# Mutations at the interface between a minibinder and an aminoglycoside acetyltransferase

The surface covered by the binder on bacterial aminoglycoside N(6')-acetyltransferase type 1 was made largely of loops and strands, with many acidic side chains and a few aromatic rings. The starting design, an 80-residue minibinder, laid two helices across it. All structures and effects on binding described here were computed, not measured.

Target sequence: MIRKATVQDPPLLARLAMNVWKESSLKELVAEFEQMTKSNDAVAFILFIEDQAVGFAQCQLRHDYVEGTNTSPVGYLEGIFVEKEFRHRGYASELLLKCEDWVKTKGCLQFASDCELDNIDSLAFHLKVGFTEANRMICFTKQL

Starting binder sequence: MTRPEALLLAIHRELSKDAYHFFRRNGFSRQIIRKFSRAADAVYLEALEEVKKAGKLSYEILKDFLDKFLETFLEFLKRR

Modelled complex:
């Protein structure tokens, strides 16, 4: 089951996001998610299996420069994670679809993301779910 | 969007493009760049509200935006 994150979820989101943002402290991530859950321009979705949070996706609207885009604002995937035991079952794609639906409600025509060049799994995921490589720094876009 | 709003957006995108490429070339992490982008957008959205209220992109509104954008850039430059 996937649901939208609420103001009660920052500690839960931060625990999951430590897997994406490994150089951040838990305290720092909690504070960031507290600000995010109060914003109309950002969202997170949480994946639950048997009442345990096992994944999330976070996205936002961006007005600044985003490689490969020519509309504004665009939706931007900030982070996505699914626990190893639950990967390759379509859950990441379901989380992404929730983000895409949300940014469409905001009027966005494009959806973008990025990853580091040596992150082969992230690259494969992005290409599989419909992104097109926009830059040699592996920045992604998606038409919605 | 109005013409003053479109001009502010164009300025914001040009400045953020230069800042993004600078951070990438100089080895700043993806996470630092992500945080900078969010902070810079917050500065832009504040200036956009001032443009909407005034109906124009006045010198005062533009200067305040540019000062805050620069302050944000300098703050994140220290985080290398």
């Amino acid at each position: 089951m996937i649901r939208k994150a609420t103001v009660q979820d920052p500690p839960l989101l931060a625990r999951l996001a430590m897997n994406v943002w490994k150089e951040s402290s838990l305290k720092e991530l909690v504070a960031e998610f507290e600000q995010m859950t109060k914003s109309n321009d950002a969202v997170a979705f949480i994946l639950f299996i048997e009442d345990q949070a096992v994944g999330f996706a976070q996205c936002q609207l961006r007005h600044d420069y985003v490689e490969g885009t020519n509309t504004s604002p665009v939706g931007y995937l900030e982070g996505i994670f699914v626990e190893k035991e639950f990967r390759h079952r379509g859950y990441a794609s379901e989380l992404l679809l929730k983000c895409e639906d949300w940014v469409k409600t905001k009027g966005c025509l494009q959806f973008a993301s990025d990853c580091e060049l040596d992150n082969i799994d992230s690259l494969a995921f992005h290409l599989k779910v419909g992104f097109t490589e926009a830059n040699r720094m592996i920045c992604f876009t998606k038409q919605l | 969007m109005t013409r003053p709003e479109a001009l502010l957006l164009a300025i914001h995108r040009e400045l953020s493009k230069d800042a993004y490429h600078f951070f990438r070339r100089n080895g700043f992490s993806r996470q630092i760049i992500r945080k900078f982008s969010r902070a810079a957008d917050a500065v832009y959205l504040e200036a956009l509200e001032e443009v909407k209220k005034a109906g124009k992109l006045s010198y005062e509104i533009l200067k305040d935006f540019l000062d805050k954008f620069l302050e944000t850039f300098l703050e994140f430059l220290k985080r290398r």

## 1. Binder positions 13 and 20

The first candidate, with lysine in place of Arg13 and glutamine in place of Tyr20, was predicted to bind more tightly than the starting design. Arg13 had hydrogen-bonded to the target backbone at Asp64, whereas lysine reached it at both His63 and Asp64. Glutamine exchanged packing against target Tyr65 and Met137 for hydrogen bonds to Asp64 and the Tyr65 backbone. The added bonds to this loop may explain the gain, and both mutations were kept.

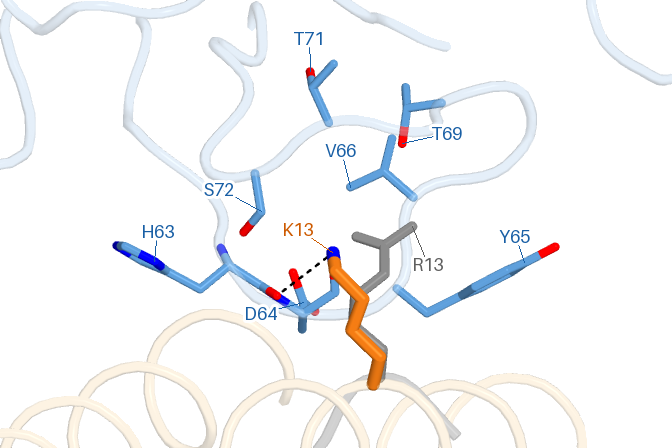
Lysine (orange) in place of Arg13 (gray), with target residues including His63, Asp64 and Tyr65 (blue). In every panel, a dashed line is a polar contact in that particular model; the discussion ignores those that don't recur across predictions.

## 2. Binder positions 9, 24 and 37

Lysine in place of Leu9, valine in place of Arg24 and isoleucine in place of Ser37 came out far behind the best design so far in the prediction. No reliable complex emerged. Leu9 had only grazed the target and Arg24 had rested against its Met137, but Ser37 had formed hydrogen bonds with target Arg62 and Asp64, which an isoleucine side chain cannot make.

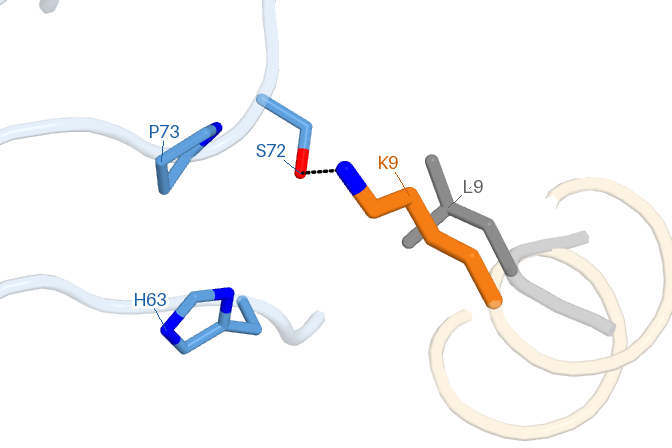
Lysine in place of Leu9, near target His63, Ser72 and Pro73.

## 3. Binder positions 35 and 37

Histidine in place of Lys35 and arginine in place of Ser37 were computed to be highly unfavorable. The binder's placement became uncertain. Histidine, being mostly neutral, would poorly replace the lysine's salt bridge to target Glu32, and arginine would bring bulk and like charge beside target Arg62.

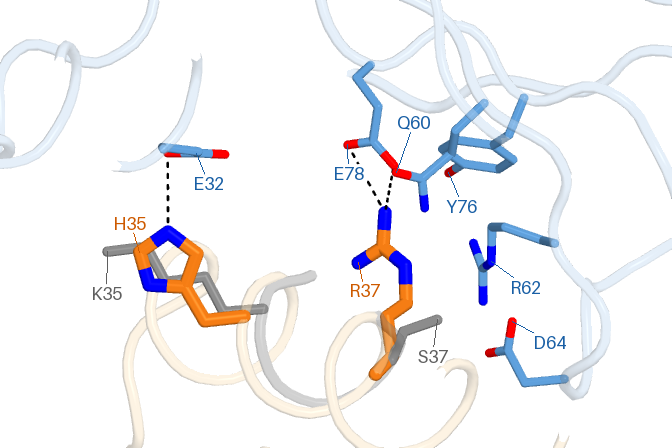
Arginine in place of Ser37 and histidine in place of Lys35, near target Glu32, Arg62 and Asp64.

## 4. Binder positions 16, 34 and 45

Alanine in place of Ser16, leucine in place of Arg34 and tryptophan in place of Leu45 were predicted to weaken binding. Alanine lost a hydrogen bond to the target's Tyr65 backbone, and leucine lost the salt bridge to target Glu78 while packing against Trp21 and Tyr76. Tryptophan preserved the contact with target His63. The polar losses probably outweighed new hydrogen bonds from binder Ser29 and Arg30.

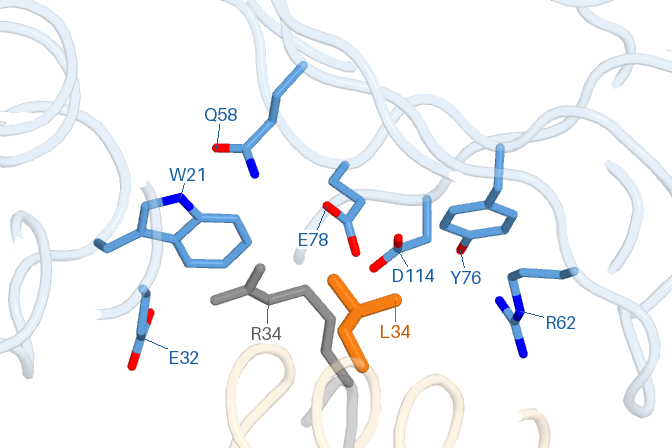
Leucine in place of Arg34, near target Trp21, Tyr76 and Glu78.

## 5. Binder positions 20 and 38

With proline in place of Gln20 and glutamine in place of Arg38, the candidate was predicted to bind more weakly. Proline gave up both hydrogen bonds to the target loop and may have strained the first helix. At position 38, salt bridges to target Glu32 and Glu78 gave way to a hydrogen bond with Gln60. Binder Arg34 also lost its salt bridge.

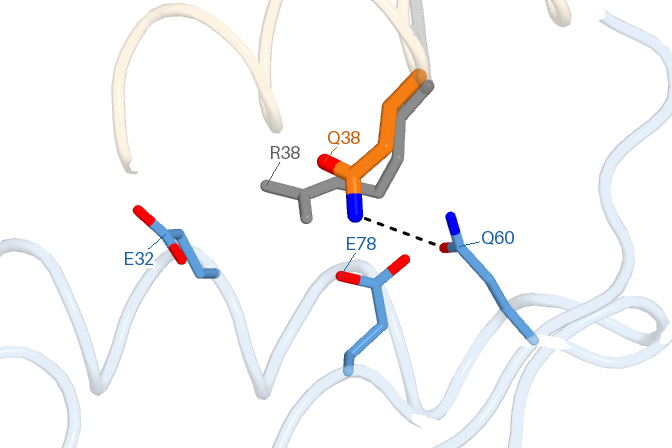
Glutamine in place of Arg38, near target Glu32, Gln60 and Glu78.

## 6. Binder positions 13, 35 and 41

Asparagine in place of Lys13, tyrosine in place of Lys35 and histidine in place of Asp41 were expected to hurt greatly. No convincing arrangement was found. Binder Lys13 and Asp41 had both bonded to the target backbone at His63 and Asp64, so this loop may have lost its hold on both helices. Tyrosine also removed a charge facing target Glu32.

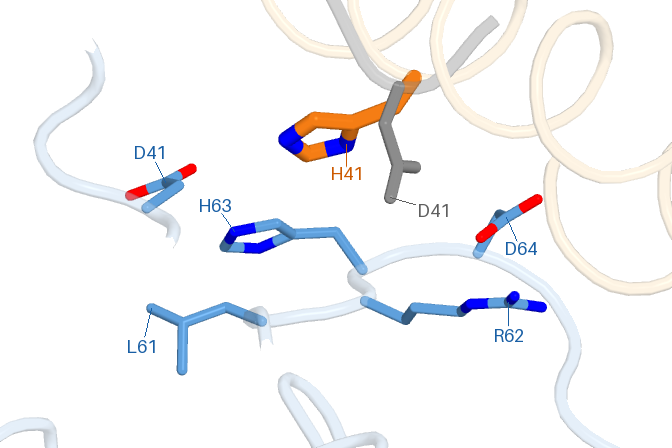
Histidine in place of binder Asp41, near target Arg62, His63 and Asp64.

## 7. Binder positions 16 and 41

The prediction put asparagine in place of Ser16, combined with glutamate in place of Asp41, far behind. The binder could not be placed with confidence. Both original residues had sat against target Asp64, and both replacements stayed polar but were larger, suggesting that space beside the loop was limited.

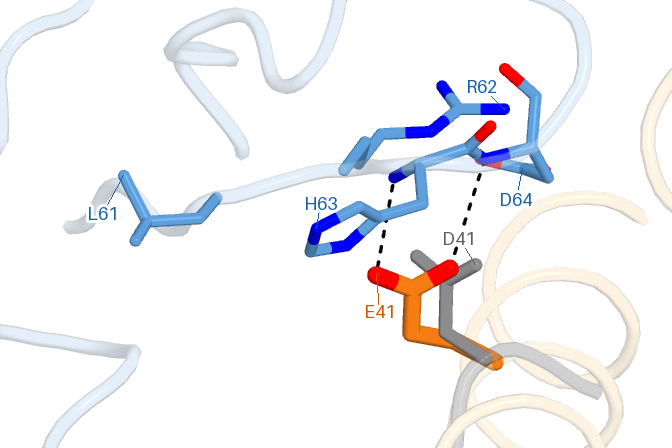
Glutamate in place of binder Asp41, near target Arg62, His63 and Asp64.

## 8. Binder positions 13 and 41

Proline in place of Lys13 and asparagine in place of Asp41 were predicted to weaken binding severely. The complex was poorly defined. Asparagine might have eased repulsion from target Asp64, but proline could not reproduce the lysine's hydrogen bonds and tends to disrupt helices. Their separate effects remained unknown.

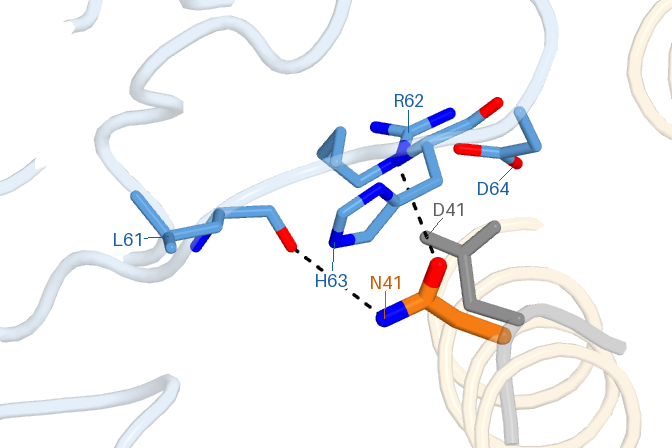
Asparagine in place of binder Asp41, near target Arg62, His63 and Asp64.

## 9. Binder positions 12, 16 and 45

Lysine in place of each of His12, Ser16 and Leu45 was computed to be strongly unfavorable. No dependable binding geometry resulted. The original residues had fitted around target His63 and Asp64, where close fit apparently mattered more than added positive charge.

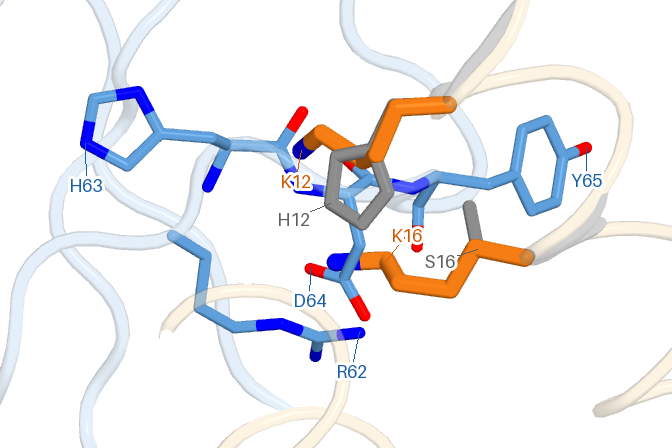
Lysines in place of Ser16 and His12, overlaid on the earlier design's pose, near target His63, Asp64 and Tyr65.

## 10. Binder positions 30 and 38

Lysine in place of Arg30 and histidine in place of Arg38 left predicted binding essentially unchanged. Lysine retained the salt bridge to target Asp114. Histidine gave up the arginine's salt bridges but still touched target Gln60 and hydrogen-bonded to Glu78. These contacts seemed to suffice, even though binder Arg34 lost its own salt bridge. Neither mutation was kept.

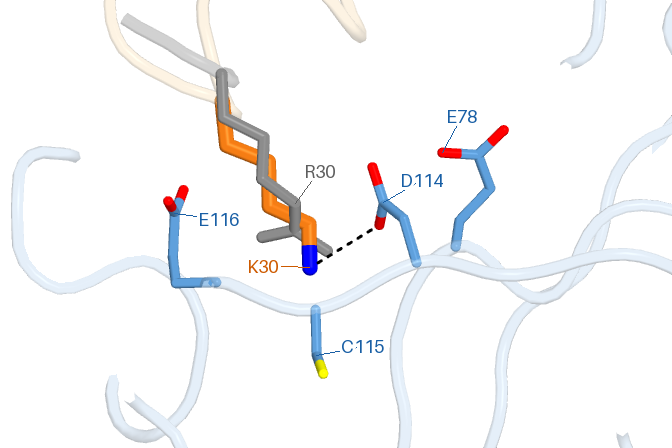
Lysine in place of Arg30, near target Asp114 and Glu116.

## 11. Binder positions 16 and 38

A candidate with histidine in place of Ser16 and tryptophan in place of Arg38 was predicted to bind much more weakly. Its position on the target was unresolved. Histidine may have crowded target Asp64, while tryptophan offered a large, uncharged ring to target Glu32 and Glu78.

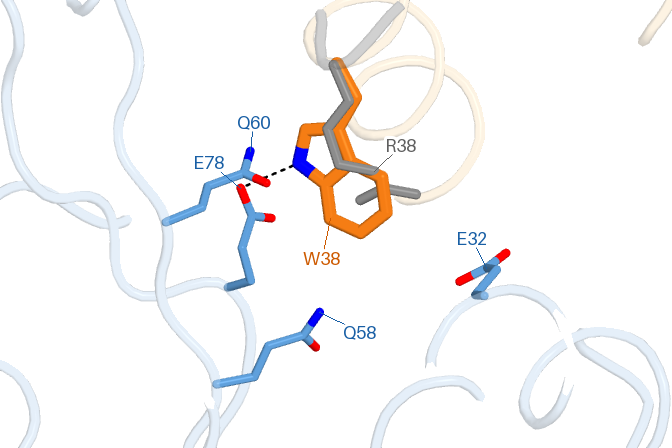
Tryptophan in place of Arg38, near target Glu32, Gln60 and Glu78.

## 12. Binder positions 17 and 30

Proline in place of Lys17 and serine in place of Arg30 were expected to hurt substantially. With no trustworthy complex, the cause could only be inferred. Proline may have distorted the helix where it met target Tyr65, and serine could not supply the salt bridge to target Asp114.

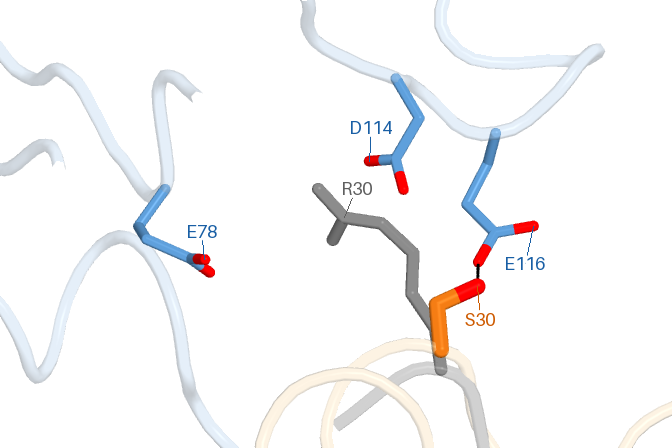
Serine in place of Arg30, near target Glu78, Asp114 and Glu116.

## 13. Binder positions 29, 31 and 46

Lysine in place of Ser29, arginine in place of Gln31 and aspartate in place of Glu46 were predicted to strengthen binding. From the loop between the helices, lysine formed a salt bridge with target Glu23, which serine had scarcely reached. Arginine kept the glutamine's contacts with target Trp21 and Ser24 and added a salt bridge to Glu32. Position 46 made no lasting target contact before or after, so the new charge pairs were the likeliest explanation. All three mutations were carried forward.

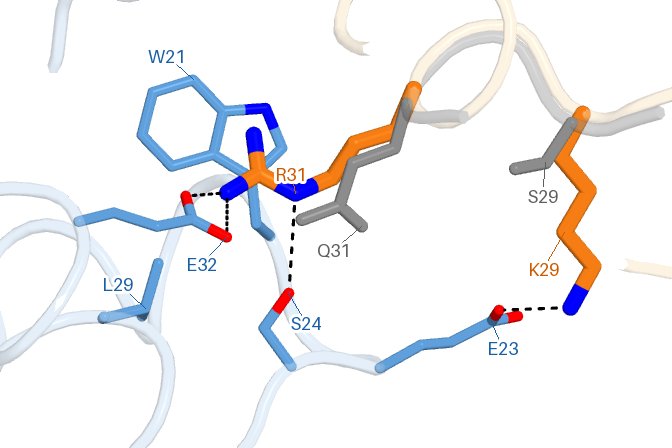
Arginine in place of Gln31 and lysine in place of Ser29, near target Trp21, Glu23, Ser24 and Glu32.

## 14. Binder positions 20 and 44

Arginine in place of Gln20 and alanine in place of Tyr44 came out far behind the best design so far in the prediction. The binder had no well-defined placement. Arginine may have been too long to repeat the glutamine's hydrogen bonds with target Asp64 and Tyr65, and alanine removed the ring that had lain against target His63.

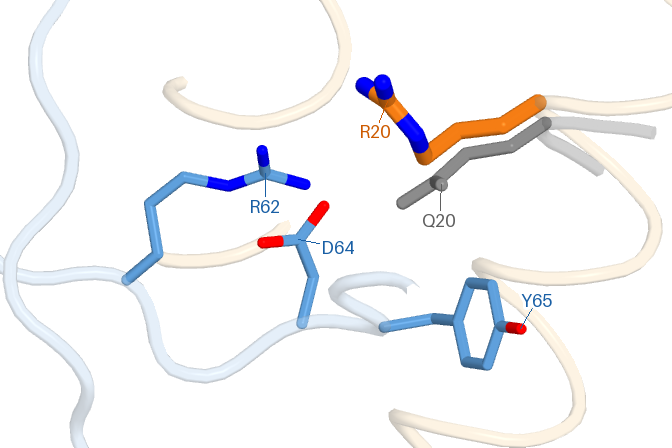
Arginine in place of Gln20, near target Arg62, Asp64 and Tyr65.

## 15. Binder positions 13, 29 and 38

Arginine in place of Lys13, glutamate in place of Lys29 and leucine in place of Arg38 were computed to be unfavorable. Arginine bonded to the target backbone at Asp64 and Thr69, letting go of His63. Glutamate set a like charge beside target Glu23, and leucine touched target Gln60 but lost the salt bridge to Glu78. Poorer charge matching plausibly accounted for the decline.

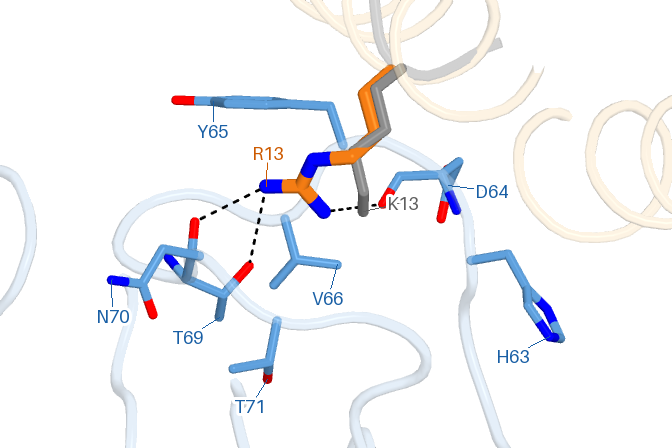
Arginine in place of Lys13, near target His63, Asp64 and Thr69.

## 16. Binder positions 12 and 34

Much weaker binding was predicted for lysine in place of His12 together with glutamine in place of Arg34. The modelled complex was unreliable. Lysine may have fitted less well than the ring against target His63 and Asp64. Glutamine removed a like charge near target Arg62, but also the charge that had paired with target Glu78.

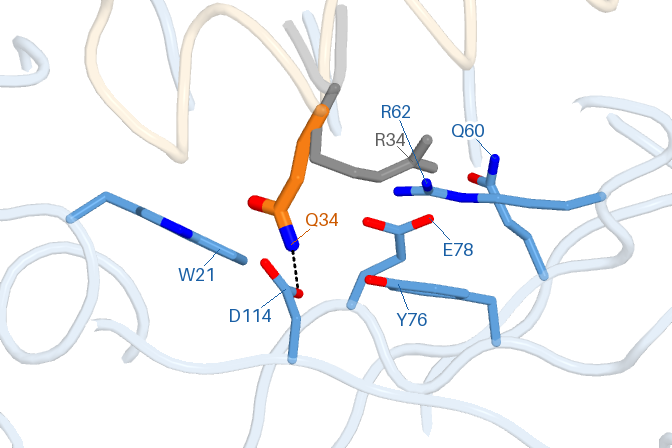
Glutamine in place of Arg34, near target Arg62, Tyr76 and Glu78.

## 17. Binder positions 31 and 44

Valine in place of Arg31 and leucine in place of Tyr44 were expected to hurt badly. No clear binding mode remained. Valine could form neither the hydrogen bond to target Ser24 nor the salt bridge to Glu32, and leucine may have matched target His63 less well than a flat ring.

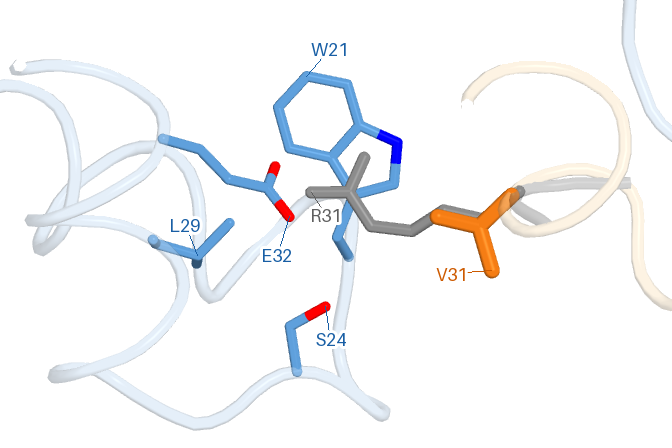
Valine in place of Arg31, near target Trp21, Ser24 and Glu32.

## 18. Binder positions 11 and 22

With threonine in place of Ile11 and serine in place of Phe22, the candidate came out ahead in the prediction. Neither of these first-helix positions touched the target consistently, before or after. Elsewhere, binder Lys13 gained packing against target Asp64, and binder Arg30 lost a salt bridge to target Glu116. The contacts did not explain the gain. Both mutations were kept.

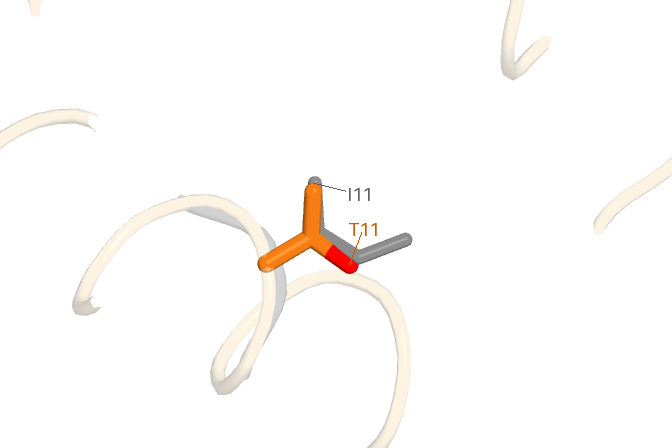
Threonine in place of Ile11, with no target residue near enough to be drawn.

## 19. Binder positions 30 and 44

Glutamate in place of Arg30 and isoleucine in place of Tyr44 were predicted to weaken binding sharply. Position 30 lost its contact with target Asp114, probably through charge repulsion, and isoleucine only brushed target His63. Binder Leu9, His12 and Lys13 also lost packing, although binder Asp41 gained contacts with target Arg62 and His63.

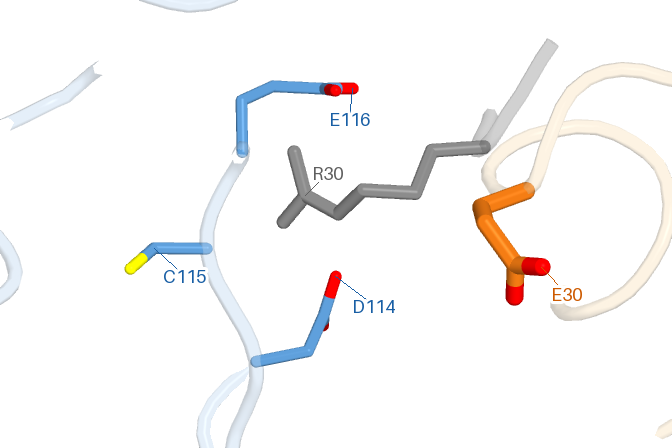
Glutamate in place of Arg30, near target Asp114, Cys115 and Glu116.

## What the predictions favored

Candidate 18, which also carried the mutations of candidates 1 and 13, was the best overall and was predicted to bind far more tightly than the starting design.

Final binder sequence: MTRPEALLLATHKELSKDAQHSFRRNGFKRRIIRKFSRAADAVYLDALEEVKKAGKLSYEILKDFLDKFLETFLEFLKRR

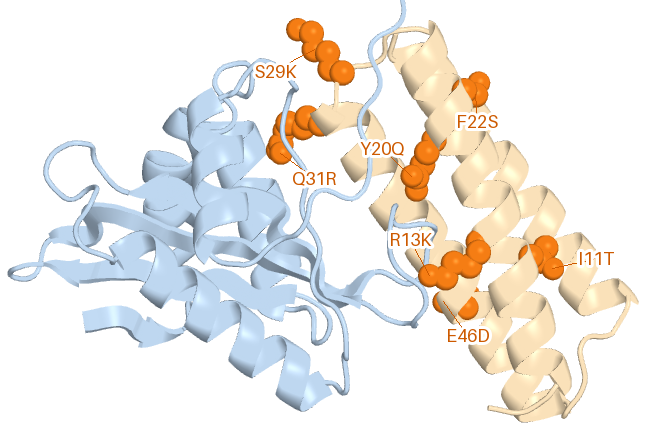
The final complex, with the target pale blue, the binder pale orange and side chains differing from the start as orange spheres.

Because mutations always came in groups, preferences at single positions remained inferences. Around the target loop from His63 to Tyr65, the predictions favored close fit and hydrogen bonds, many to the backbone, from binder Lys13, Ser16, Gln20, Ser37 and Asp41. Binder His12, Lys17, Tyr44 and Leu45 supplied the surrounding packing.

Toward the target's acidic Glu23, Glu28, Glu32, Glu78 and Asp114, they favored long, positive side chains: binder Lys29, Arg30, Arg31, Arg34, Lys35 and Arg38. Lysine at 30 together with histidine at 38 was tolerated.

The predictions argued against larger side chains at binder positions 16, 37 and 41, loss of the rings at 12 and 44, proline in the first helix, acidic residues at 29 and 30, and hydrophobic replacements along the basic stretch.